Interviewer: What is the target?

Designer: A reactive intermediate/imine deaminase from Actinomycetes. The binding site is made mostly of surface loops.

Interviewer: Here is the target sequence, possibly one domain of the protein: MSFTTITTRSAPSPAGAYSQGRRIGPFLQICGQIATDPATGAPLEADAAGQTRRVLEQLEAILGADGAGWDDVLMVRVYLASDDDFDAMDAAYRSVLAEPFPPRTTVTAGLAPGALIEVDALAVHT

The starting design is an 83-residue minibinder: GLENMKVITPENAAEYDASKMTLEKYKATEEGPVYVAEDEDGEKYALFAADVAGWAYSADKENTVDFELKDGTVLAFIYPYFR

Predicted starting complex, target first:
């Protein structure tokens, strides 16, 4: 099996040494998505709810570029800049995804300046 | 809210030494979104996103992010997280 790089103009261009998505066989890993402009670093949304929706739109675009959707997602990892934003993130997350939800881990971490939320996903083509 | 925060602007930036401030978080306020920094004495500082043209990790200083304001001023904050 060989790797395929997944690229779309519907999600931010990489700001460093990584790919938007990479697939081998049925497994698609999507990079951590943040809601900031890759050219300037500027946040695209002012609060956690807005950034969550934006990040999930970006993930959906990368999934779609590989012919996948939320129903193919096996695992979601959420990184918060502050745990104060958990409820706002979770409410926005529930407004985008539908049951049954994929497994999710949420932790706090140092994120790029202006990013409140970062999310990555692993999908499996079925 | 900006309660208990000093506001850095392009006009007063020369009064502050960002190299002694750690960039902490980003928050929405009624006056607009701000970057929040904190110095070693616990004093908090707000910088409006509207005044920022962009930022980048410093090429030559460890744990530093360079914020360029729209007037060309550069504030170099401590930021111990790499990306």
């Amino acid at each position: 099996m060989s790797f395929t790089t997944i690229t779309t103009r519907s999600a931010p261009s990489p700001a460093g040494a990584y790919s938007q998505g990479r697939r081998i066989g049925p497994f698609l890993q999507i990079c951590g998505q943040i809601a900031t402009d890759p050219a300037t670093g500027a946040p695209l949304e002012a609060d956690a709810a807005g950034q969550t929706r934006r990040v999930l739109e970006q993930l959906e675009a990368i999934l779609g570029a590989d012919g996948a959707g939320w129903d193919d997602v096996l695992m979601v990892r959420v990184y918060l800049a502050s745990d104060d934003d958990f409820d706002a993130m979770d409410a926005a997350y529930r407004s985008v995804l539908a049951e049954p939800f994929p497994p999710r881990t949420t932790v706090t971490a140092g994120l790029a300046p202006g990013a409140l939320i970062e999310v990555d996903a692993l999908a499996v083509h079925t | 809210g900006l309660e208990n925060m000093k506001v850095i602007t392009p006009e007063n930036a020369a009064e502050y030494d960002a190299s002694k401030m750690t960039l902490e978080k980003y928050k929405a306020t009624e006056e607009g979104p701000v970057y929040v920094a904190e110095d070693e004495d616990g004093e908090k500082y707000a910088l409006f996103a509207a005044d920022v043209a962009g930022w980048a990790y410093s090429a030559d200083k460890e744990n530093t992010v360079d914020f360029e304001l729209k007037d060309g001023t550069v504030l170099a904050f401590i930021y111990p997280y790499f990306r």

What do we know about how they meet?

Designer: Every structure and binding effect here is computed, not measured. The binder's strands face the target's loops around Thr40 to Ala46 and Gly110 to Leu116. Each variant is compared with the working design, the best so far.

Interviewer: The binder's Tyr26 rests on the target's Pro43, Ala46, Gly114 and Leu116, while Lys44 has no steady contact. Would you expect tyrosine 26 to phenylalanine, with lysine 44 to glutamate, to loosen the hold?

Designer: No, the predicted hold tightens, and this becomes the working design. Phe26 keeps the same partners, Glu44 makes no steady contact, and the binder's Tyr35 adds the target's Gly114. Shedding a hydroxyl may suit this nonpolar patch, though either change could be responsible.

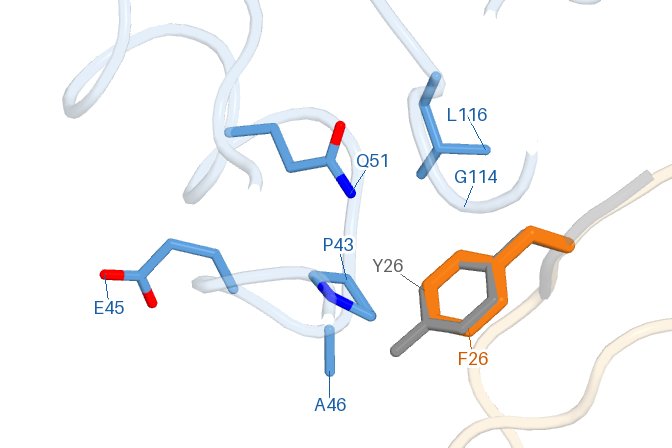
Tyrosine 26 to phenylalanine near the target's Pro43, Ala46 and Leu116, with the old side chain gray, the new orange and target residues blue. Only one of the repeated predictions is pictured each time, with dashes for its possible hydrogen bonds; the text counts only contacts that most of the models share.

Interviewer: The binder's Ala28 grazes the target's Ala46 and Asp47, and Ala53 grazes its Thr40. What is the impact of alanine 28 to glutamine and alanine 53 to glutamate, with phenylalanine 26 to tyrosine?

Designer: Predicted binding strength decreases sharply. No reliable pose emerges, so contacts cannot explain it, although all three changes add polarity at the interface.

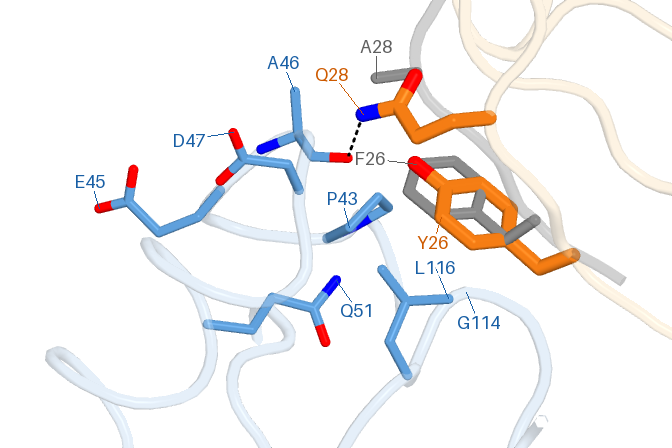
Phenylalanine 26 to tyrosine and alanine 28 to glutamine near the target's Pro43, Ala46 and Asp47.

Interviewer: The binder's Phe26 covers the nonpolar patch, Tyr35 meets the target's Pro113 and Gly114, and Gly54 brushes its Thr40. How do phenylalanine 26 to histidine, tyrosine 35 to asparagine and glycine 54 to serine look?

Designer: Poor; modelled binding deteriorates greatly, with no dependable pose. Smaller, more polar replacements for two aromatic rings probably weaken the packing.

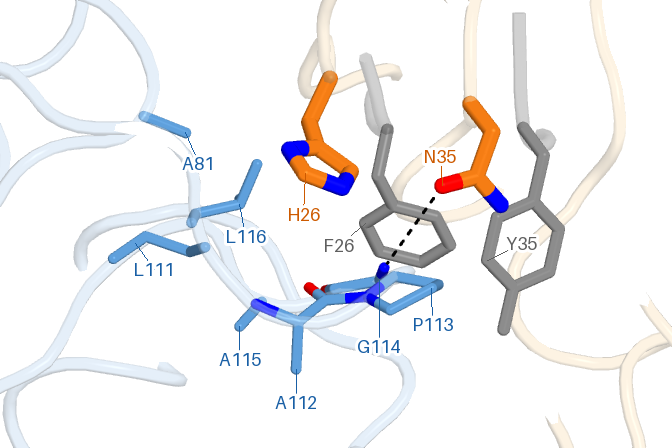
Phenylalanine 26 to histidine and tyrosine 35 to asparagine near the target's Pro113, Gly114 and Leu116.

Interviewer: The binder's Tyr57 lightly touches the target's Ala112 and Pro113. Is tyrosine 57 to phenylalanine, with phenylalanine 26 to tyrosine on the nonpolar patch, a gain, a loss or neutral?

Designer: A large predicted loss. Tyr26 misses the target's Ala46, Phe57 has no steady contact, and the binder's Tyr81 leaves the target's Gly110. The restored hydroxyl may shift the ring, though the starting design accommodates it.

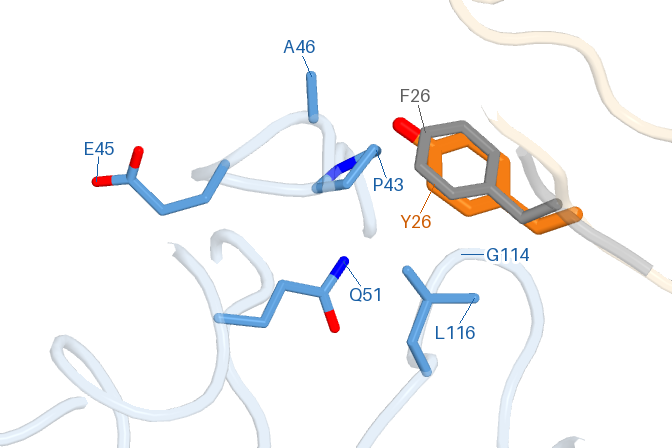
Phenylalanine 26 to tyrosine near the target's Pro43, Ala46, Gly114 and Leu116.

Interviewer: The binder's Leu23 lies against the target's Pro113, and Glu24 has no steady partner. Would leucine 23 to tyrosine, with glutamate 24 to lysine, loosen the hold?

Designer: No, the predicted hold is about the same, so neither is kept. Tyr23 stays on Pro113 and hydrogen bonds to the target's Gly114 backbone, while Lys24 remains unengaged. A new hydrogen bond need not bring a net benefit.

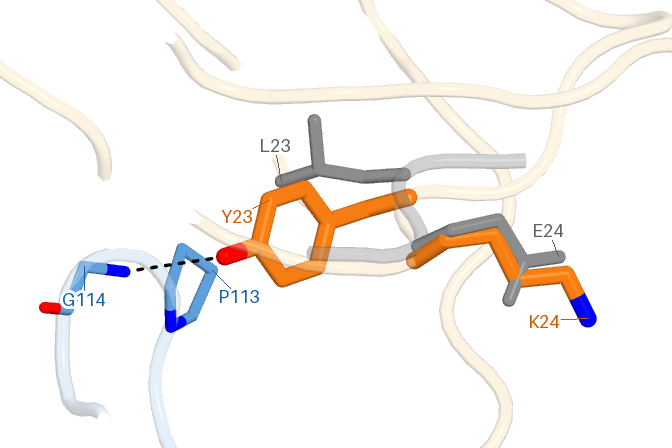
Leucine 23 to tyrosine and glutamate 24 to lysine, with the target's Pro113 and Gly114.

Interviewer: The binder's Tyr79 hydrogen bonds to the target's Leu111 backbone and leans on Leu111 and Pro113. What impact has tyrosine 79 to asparagine, with phenylalanine 26 to alanine on the nonpolar patch?

Designer: Computed binding strength falls steeply, and placement becomes uncertain. Removing both rings probably leaves too little surface against the target.

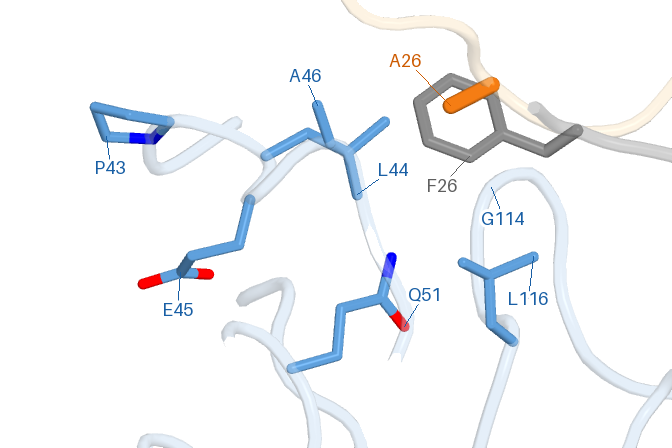
Phenylalanine 26 to alanine near the target's Pro43, Ala46 and Leu116.

Interviewer: The binder's Trp55 makes a backbone-to-backbone hydrogen bond with the target's Thr40, bonds to the backbones of Gly41 and Pro113, and packs against Gly41, Ala112 and Pro113. The binder's Pro33 meets the target's Ala46, and Phe82 skims its Gly110. How do tryptophan 55 to tyrosine, proline 33 to asparagine and phenylalanine 82 to alanine look?

Designer: Very poor in the prediction, with no trustworthy pose. Tryptophan bridges both target loops, which tyrosine may not manage, but the other changes could contribute.

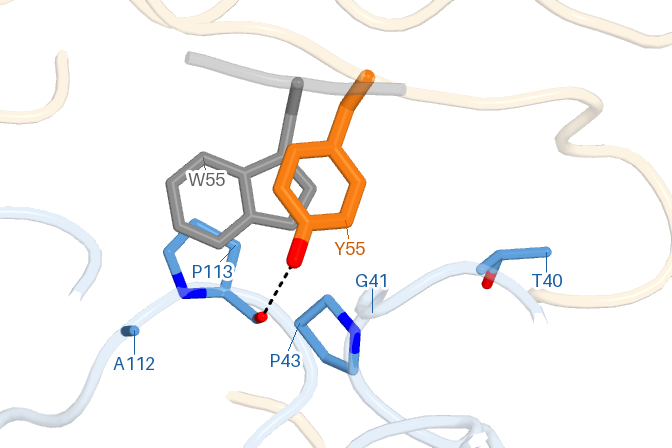
Tryptophan 55 to tyrosine near the target's Thr40, Gly41 and Pro113.

Interviewer: The binder's Leu23 and Tyr79 share the target's Pro113, and Phe82 skims its Gly110. How would you label leucine 23 to threonine, tyrosine 79 to aspartate and phenylalanine 82 to methionine?

Designer: A heavy predicted loss, without a settled pose. Small polar or charged groups are probably poor cover for a proline ring.

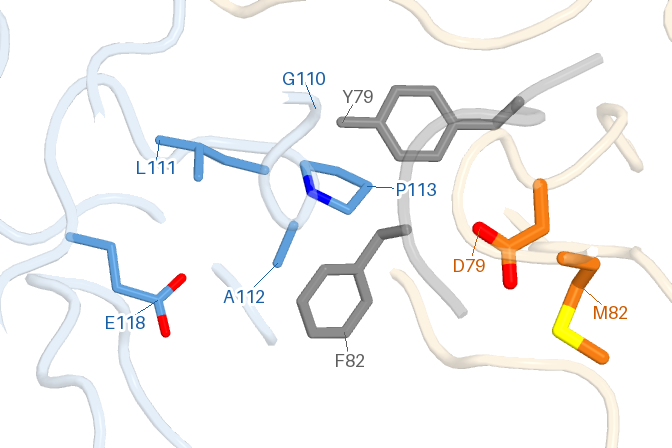
Tyrosine 79 to aspartate and phenylalanine 82 to methionine near the target's Gly110, Leu111 and Pro113.

Interviewer: The binder's Ala28 grazes the target's Ala46 and Asp47, and Tyr81 rests on its Gly110. Would alanine 28 to glutamate, with tyrosine 81 to aspartate, loosen the hold?

Designer: No, the modelled hold is essentially unchanged, and the working design stays. Glu28 sits near Asp47, a like charge, and Asp81 has no steady contact, but the binder's Phe82 settles onto Gly110. That may compensate, or these edge positions may matter little.

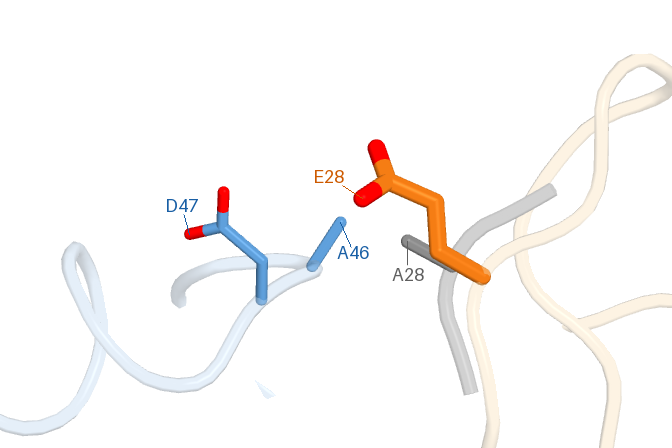
Alanine 28 to glutamate near the target's Ala46 and Asp47.

Interviewer: What is the impact of tryptophan 55 to threonine, at the bridge between the target's loops, with alanine 28 to phenylalanine beside its Asp47?

Designer: Predicted binding strength drops greatly, and no convincing pose remains. Threonine is presumably too short to span the loops, though the bulkier residue 28 might also interfere.

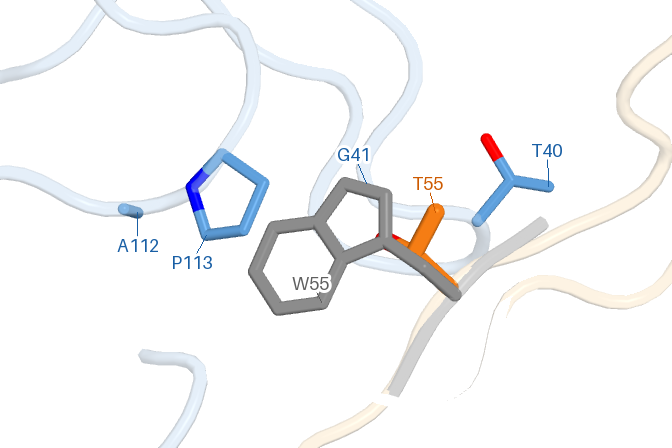
Tryptophan 55 to threonine, overlaid on the working design's pose, near the target's Thr40, Gly41 and Pro113.

Interviewer: The binder's Tyr57 only brushes the target's Ala112 and Pro113, as Phe82 does its Gly110. How does tyrosine 57 to phenylalanine look with phenylalanine 82 to valine?

Designer: Poor; predicted binding deteriorates. Phe57 just reaches Pro113, Val82 has no steady partner, and the binder's Tyr81 loses Gly110. The interface's edge may loosen, but such light contacts explain little.

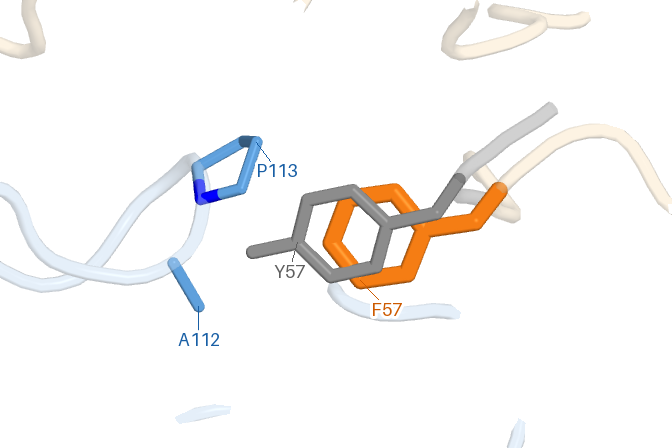
Tyrosine 57 to phenylalanine near the target's Ala112 and Pro113.

Interviewer: The binder's Phe26 and Pro33 both contact the target's Ala46. Gain, loss or neutral for phenylalanine 26 to tyrosine with proline 33 to aspartate?

Designer: A large computed loss, with the pose unresolved. Aspartate removes proline's rigidity and brings charge toward a methyl group, which may compound any cost of the hydroxyl.

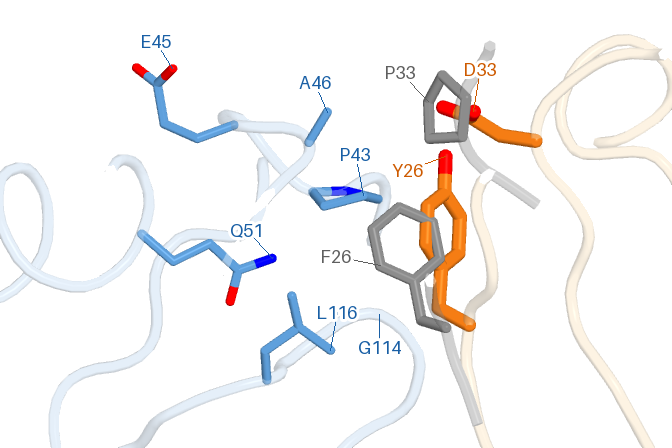
Phenylalanine 26 to tyrosine and proline 33 to aspartate near the target's Pro43 and Ala46.

Interviewer: The binder's Ala53 grazes the target's Thr40, beside the bridging Trp55. Would alanine 53 to tyrosine, with tryptophan 55 to leucine, loosen the hold?

Designer: Yes, the predicted hold loosens greatly. Tyr53 only skims Thr40. Leu55 keeps the backbone bond to Thr40 and packing on the target's Gly41 and Pro113, but loses the other hydrogen bonds and Ala112. The binder's Tyr35 and Phe67 also leave Pro113, and Tyr35 leaves Gly114, suggesting that tryptophan seats its neighbours.

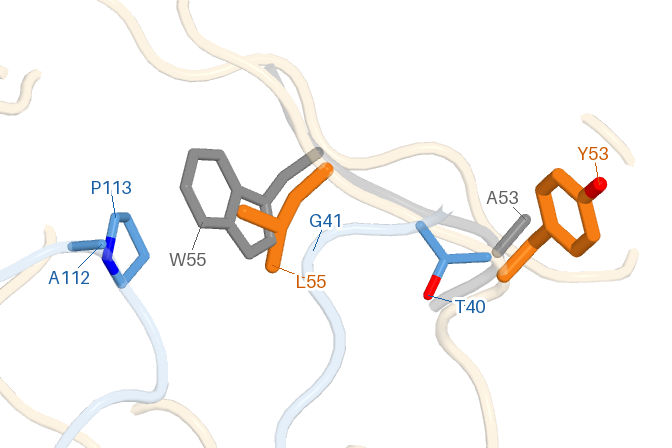
Tryptophan 55 to leucine and alanine 53 to tyrosine near the target's Thr40, Gly41 and Pro113.

Interviewer: The binder's Leu23 meets the target's Pro113, Asn63 has no steady contact, and Phe82 skims the target's Gly110. What impact have leucine 23 to tyrosine, asparagine 63 to aspartate and phenylalanine 82 to valine?

Designer: Predicted binding strength increases, making this the working design. Tyr23 rests on Pro113, while Asp63 and Val82 have no steady partners. The binder's Phe26 gains the target's Ala115, although Tyr79 loses its hydrogen bond to Leu111 and Tyr81 leaves Gly110. The binder may be reseating, but no single change earns the credit: Tyr23 and Val82 both appear in earlier variants without benefit.

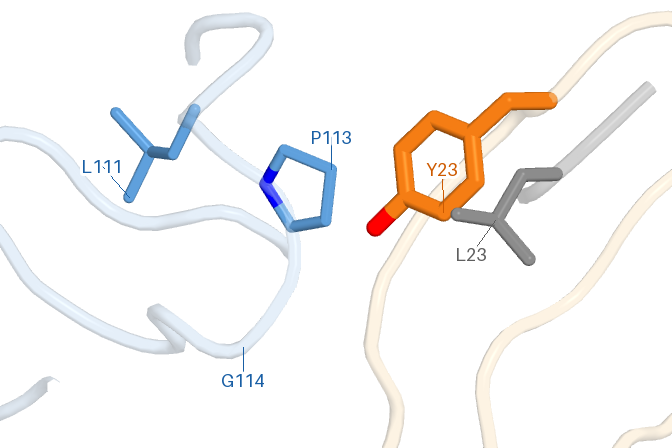
Leucine 23 to tyrosine near the target's Leu111, Pro113 and Gly114.

Interviewer: The binder's Pro33 sits on the target's Ala46, and Trp55 and Tyr79 on its Pro113. How do proline 33 to valine, tryptophan 55 to isoleucine and tyrosine 79 to isoleucine look?

Designer: Poor; expected binding deteriorates badly, with no credible pose. Hydrophobicity alone seems insufficient without the rings' shape and hydrogen-bonding groups.

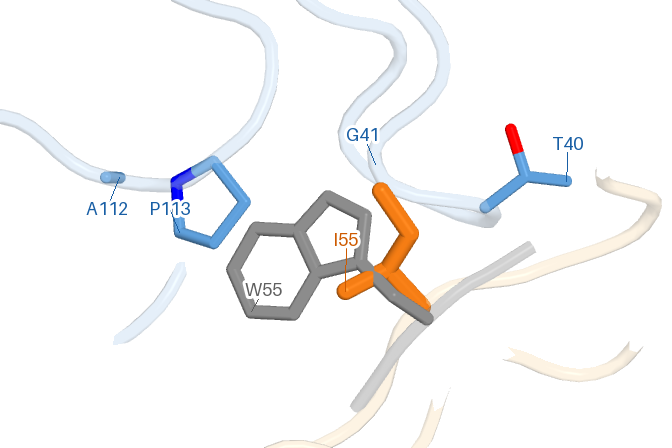
Tryptophan 55 to isoleucine, overlaid on the working design's pose, near the target's Gly41, Ala112 and Pro113.

Interviewer: The binder's Tyr35 lies on the target's Pro113 and Gly114, and Ala53 grazes its Thr40. How would you label tyrosine 35 to leucine with alanine 53 to glutamine?

Designer: A major predicted loss, leaving placement uncertain. Leucine may lack the flat face this loop suits, though glutamine's part is unknown.

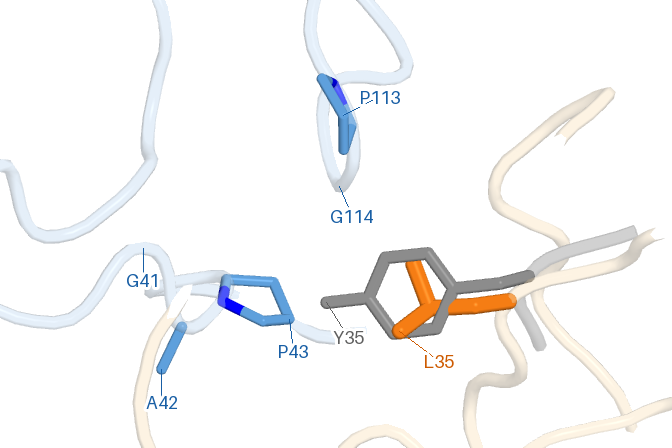
Tyrosine 35 to leucine near the target's Pro43, Pro113 and Gly114.

Interviewer: The binder's Phe26 now covers the target's Pro43, Gly114, Ala115 and Leu116, while Trp55 bridges the loops. Would phenylalanine 26 to tyrosine, with tryptophan 55 to tyrosine, loosen the hold?

Designer: Yes, the modelled hold loosens drastically, and no reliable pose appears. Both remain aromatic, so ring shape and the placing of polar groups probably matter.

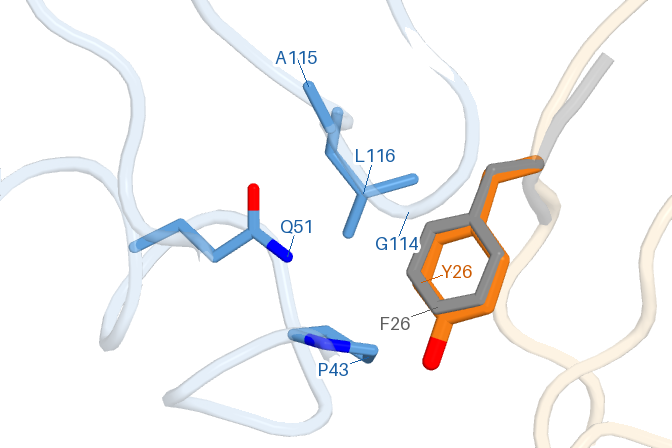
Phenylalanine 26 to tyrosine near the target's Pro43, Ala115 and Leu116.

Interviewer: The binder's Tyr35 and Phe67 both press on the target's Pro113. What is the impact of tyrosine 35 to asparagine with phenylalanine 67 to tryptophan?

Designer: Predicted binding strength decreases sharply, without a dependable pose. Asparagine may leave a gap, or tryptophan may crowd the proline.

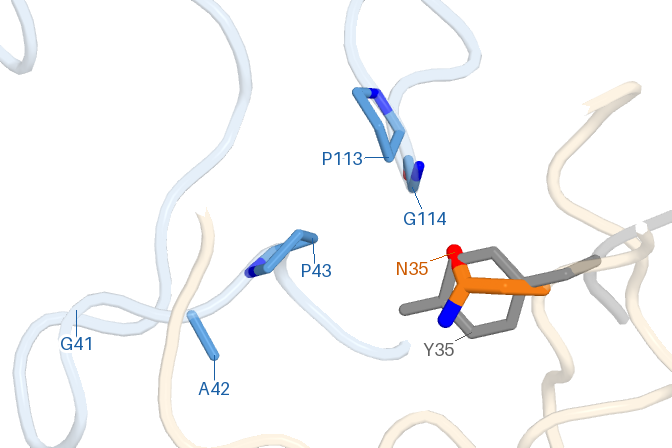
Tyrosine 35 to asparagine near the target's Pro43, Pro113 and Gly114.

Interviewer: The binder's Ala53 grazes the target's Thr40, and Tyr57 brushes its Ala112 and Pro113. How do alanine 53 to tyrosine and tyrosine 57 to phenylalanine look?

Designer: Promising: predicted binding improves, and both are kept. Tyr53 packs against Thr40, Phe57 has no steady contact, and the binder's Ala49 gains the target's Pro43. The larger ring plausibly helps when Trp55 is present, unlike in the earlier Leu55 variant, but its effect is not isolated.

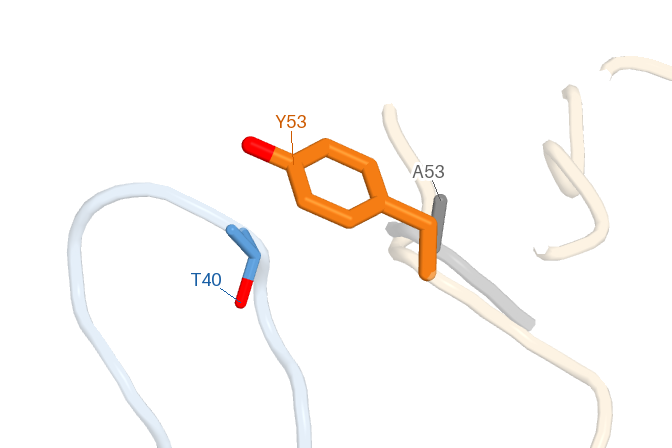
Alanine 53 to tyrosine beside the target's Thr40.

Interviewer: Which design is best overall?

Designer: That one, with a confident modelled interface and far better predicted binding than the start. It carries Tyr23, Phe26, Glu44, Tyr53, Phe57, Asp63 and Val82.

Its sequence is: GLENMKVITPENAAEYDASKMTYEKFKATEEGPVYVAEDEDGEEYALFAADVYGWAFSADKEDTVDFELKDGTVLAFIYPYVR

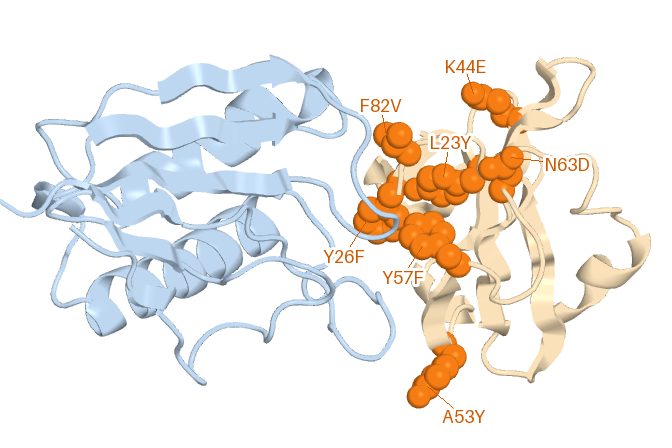
The final complex, with the target pale blue, the binder pale orange and side chains that differ from the start as orange spheres.

Interviewer: What does this target want from a binder?

Designer: The predictions favor aromatic rings around the target's Pro113, supplied by the binder's Tyr23, Tyr35, Trp55, Phe67 and Tyr79, although leucine also serves at 23. Tryptophan at 55 appears central, linking both loops through packing and hydrogen bonds. They also favor phenylalanine at 26 against the target's Pro43 and Leu116, proline at 33 against its Ala46, and tyrosine at 53 against its Thr40.

Because the changes come in groups, individual roles remain inferences. Still, the predictions argue against replacing Trp55, shrinking the rings at 26, 35 or 79, or adding polarity at 26 or 33. Charge seems better tolerated at peripheral binder positions such as 28, 44, 63 and 81.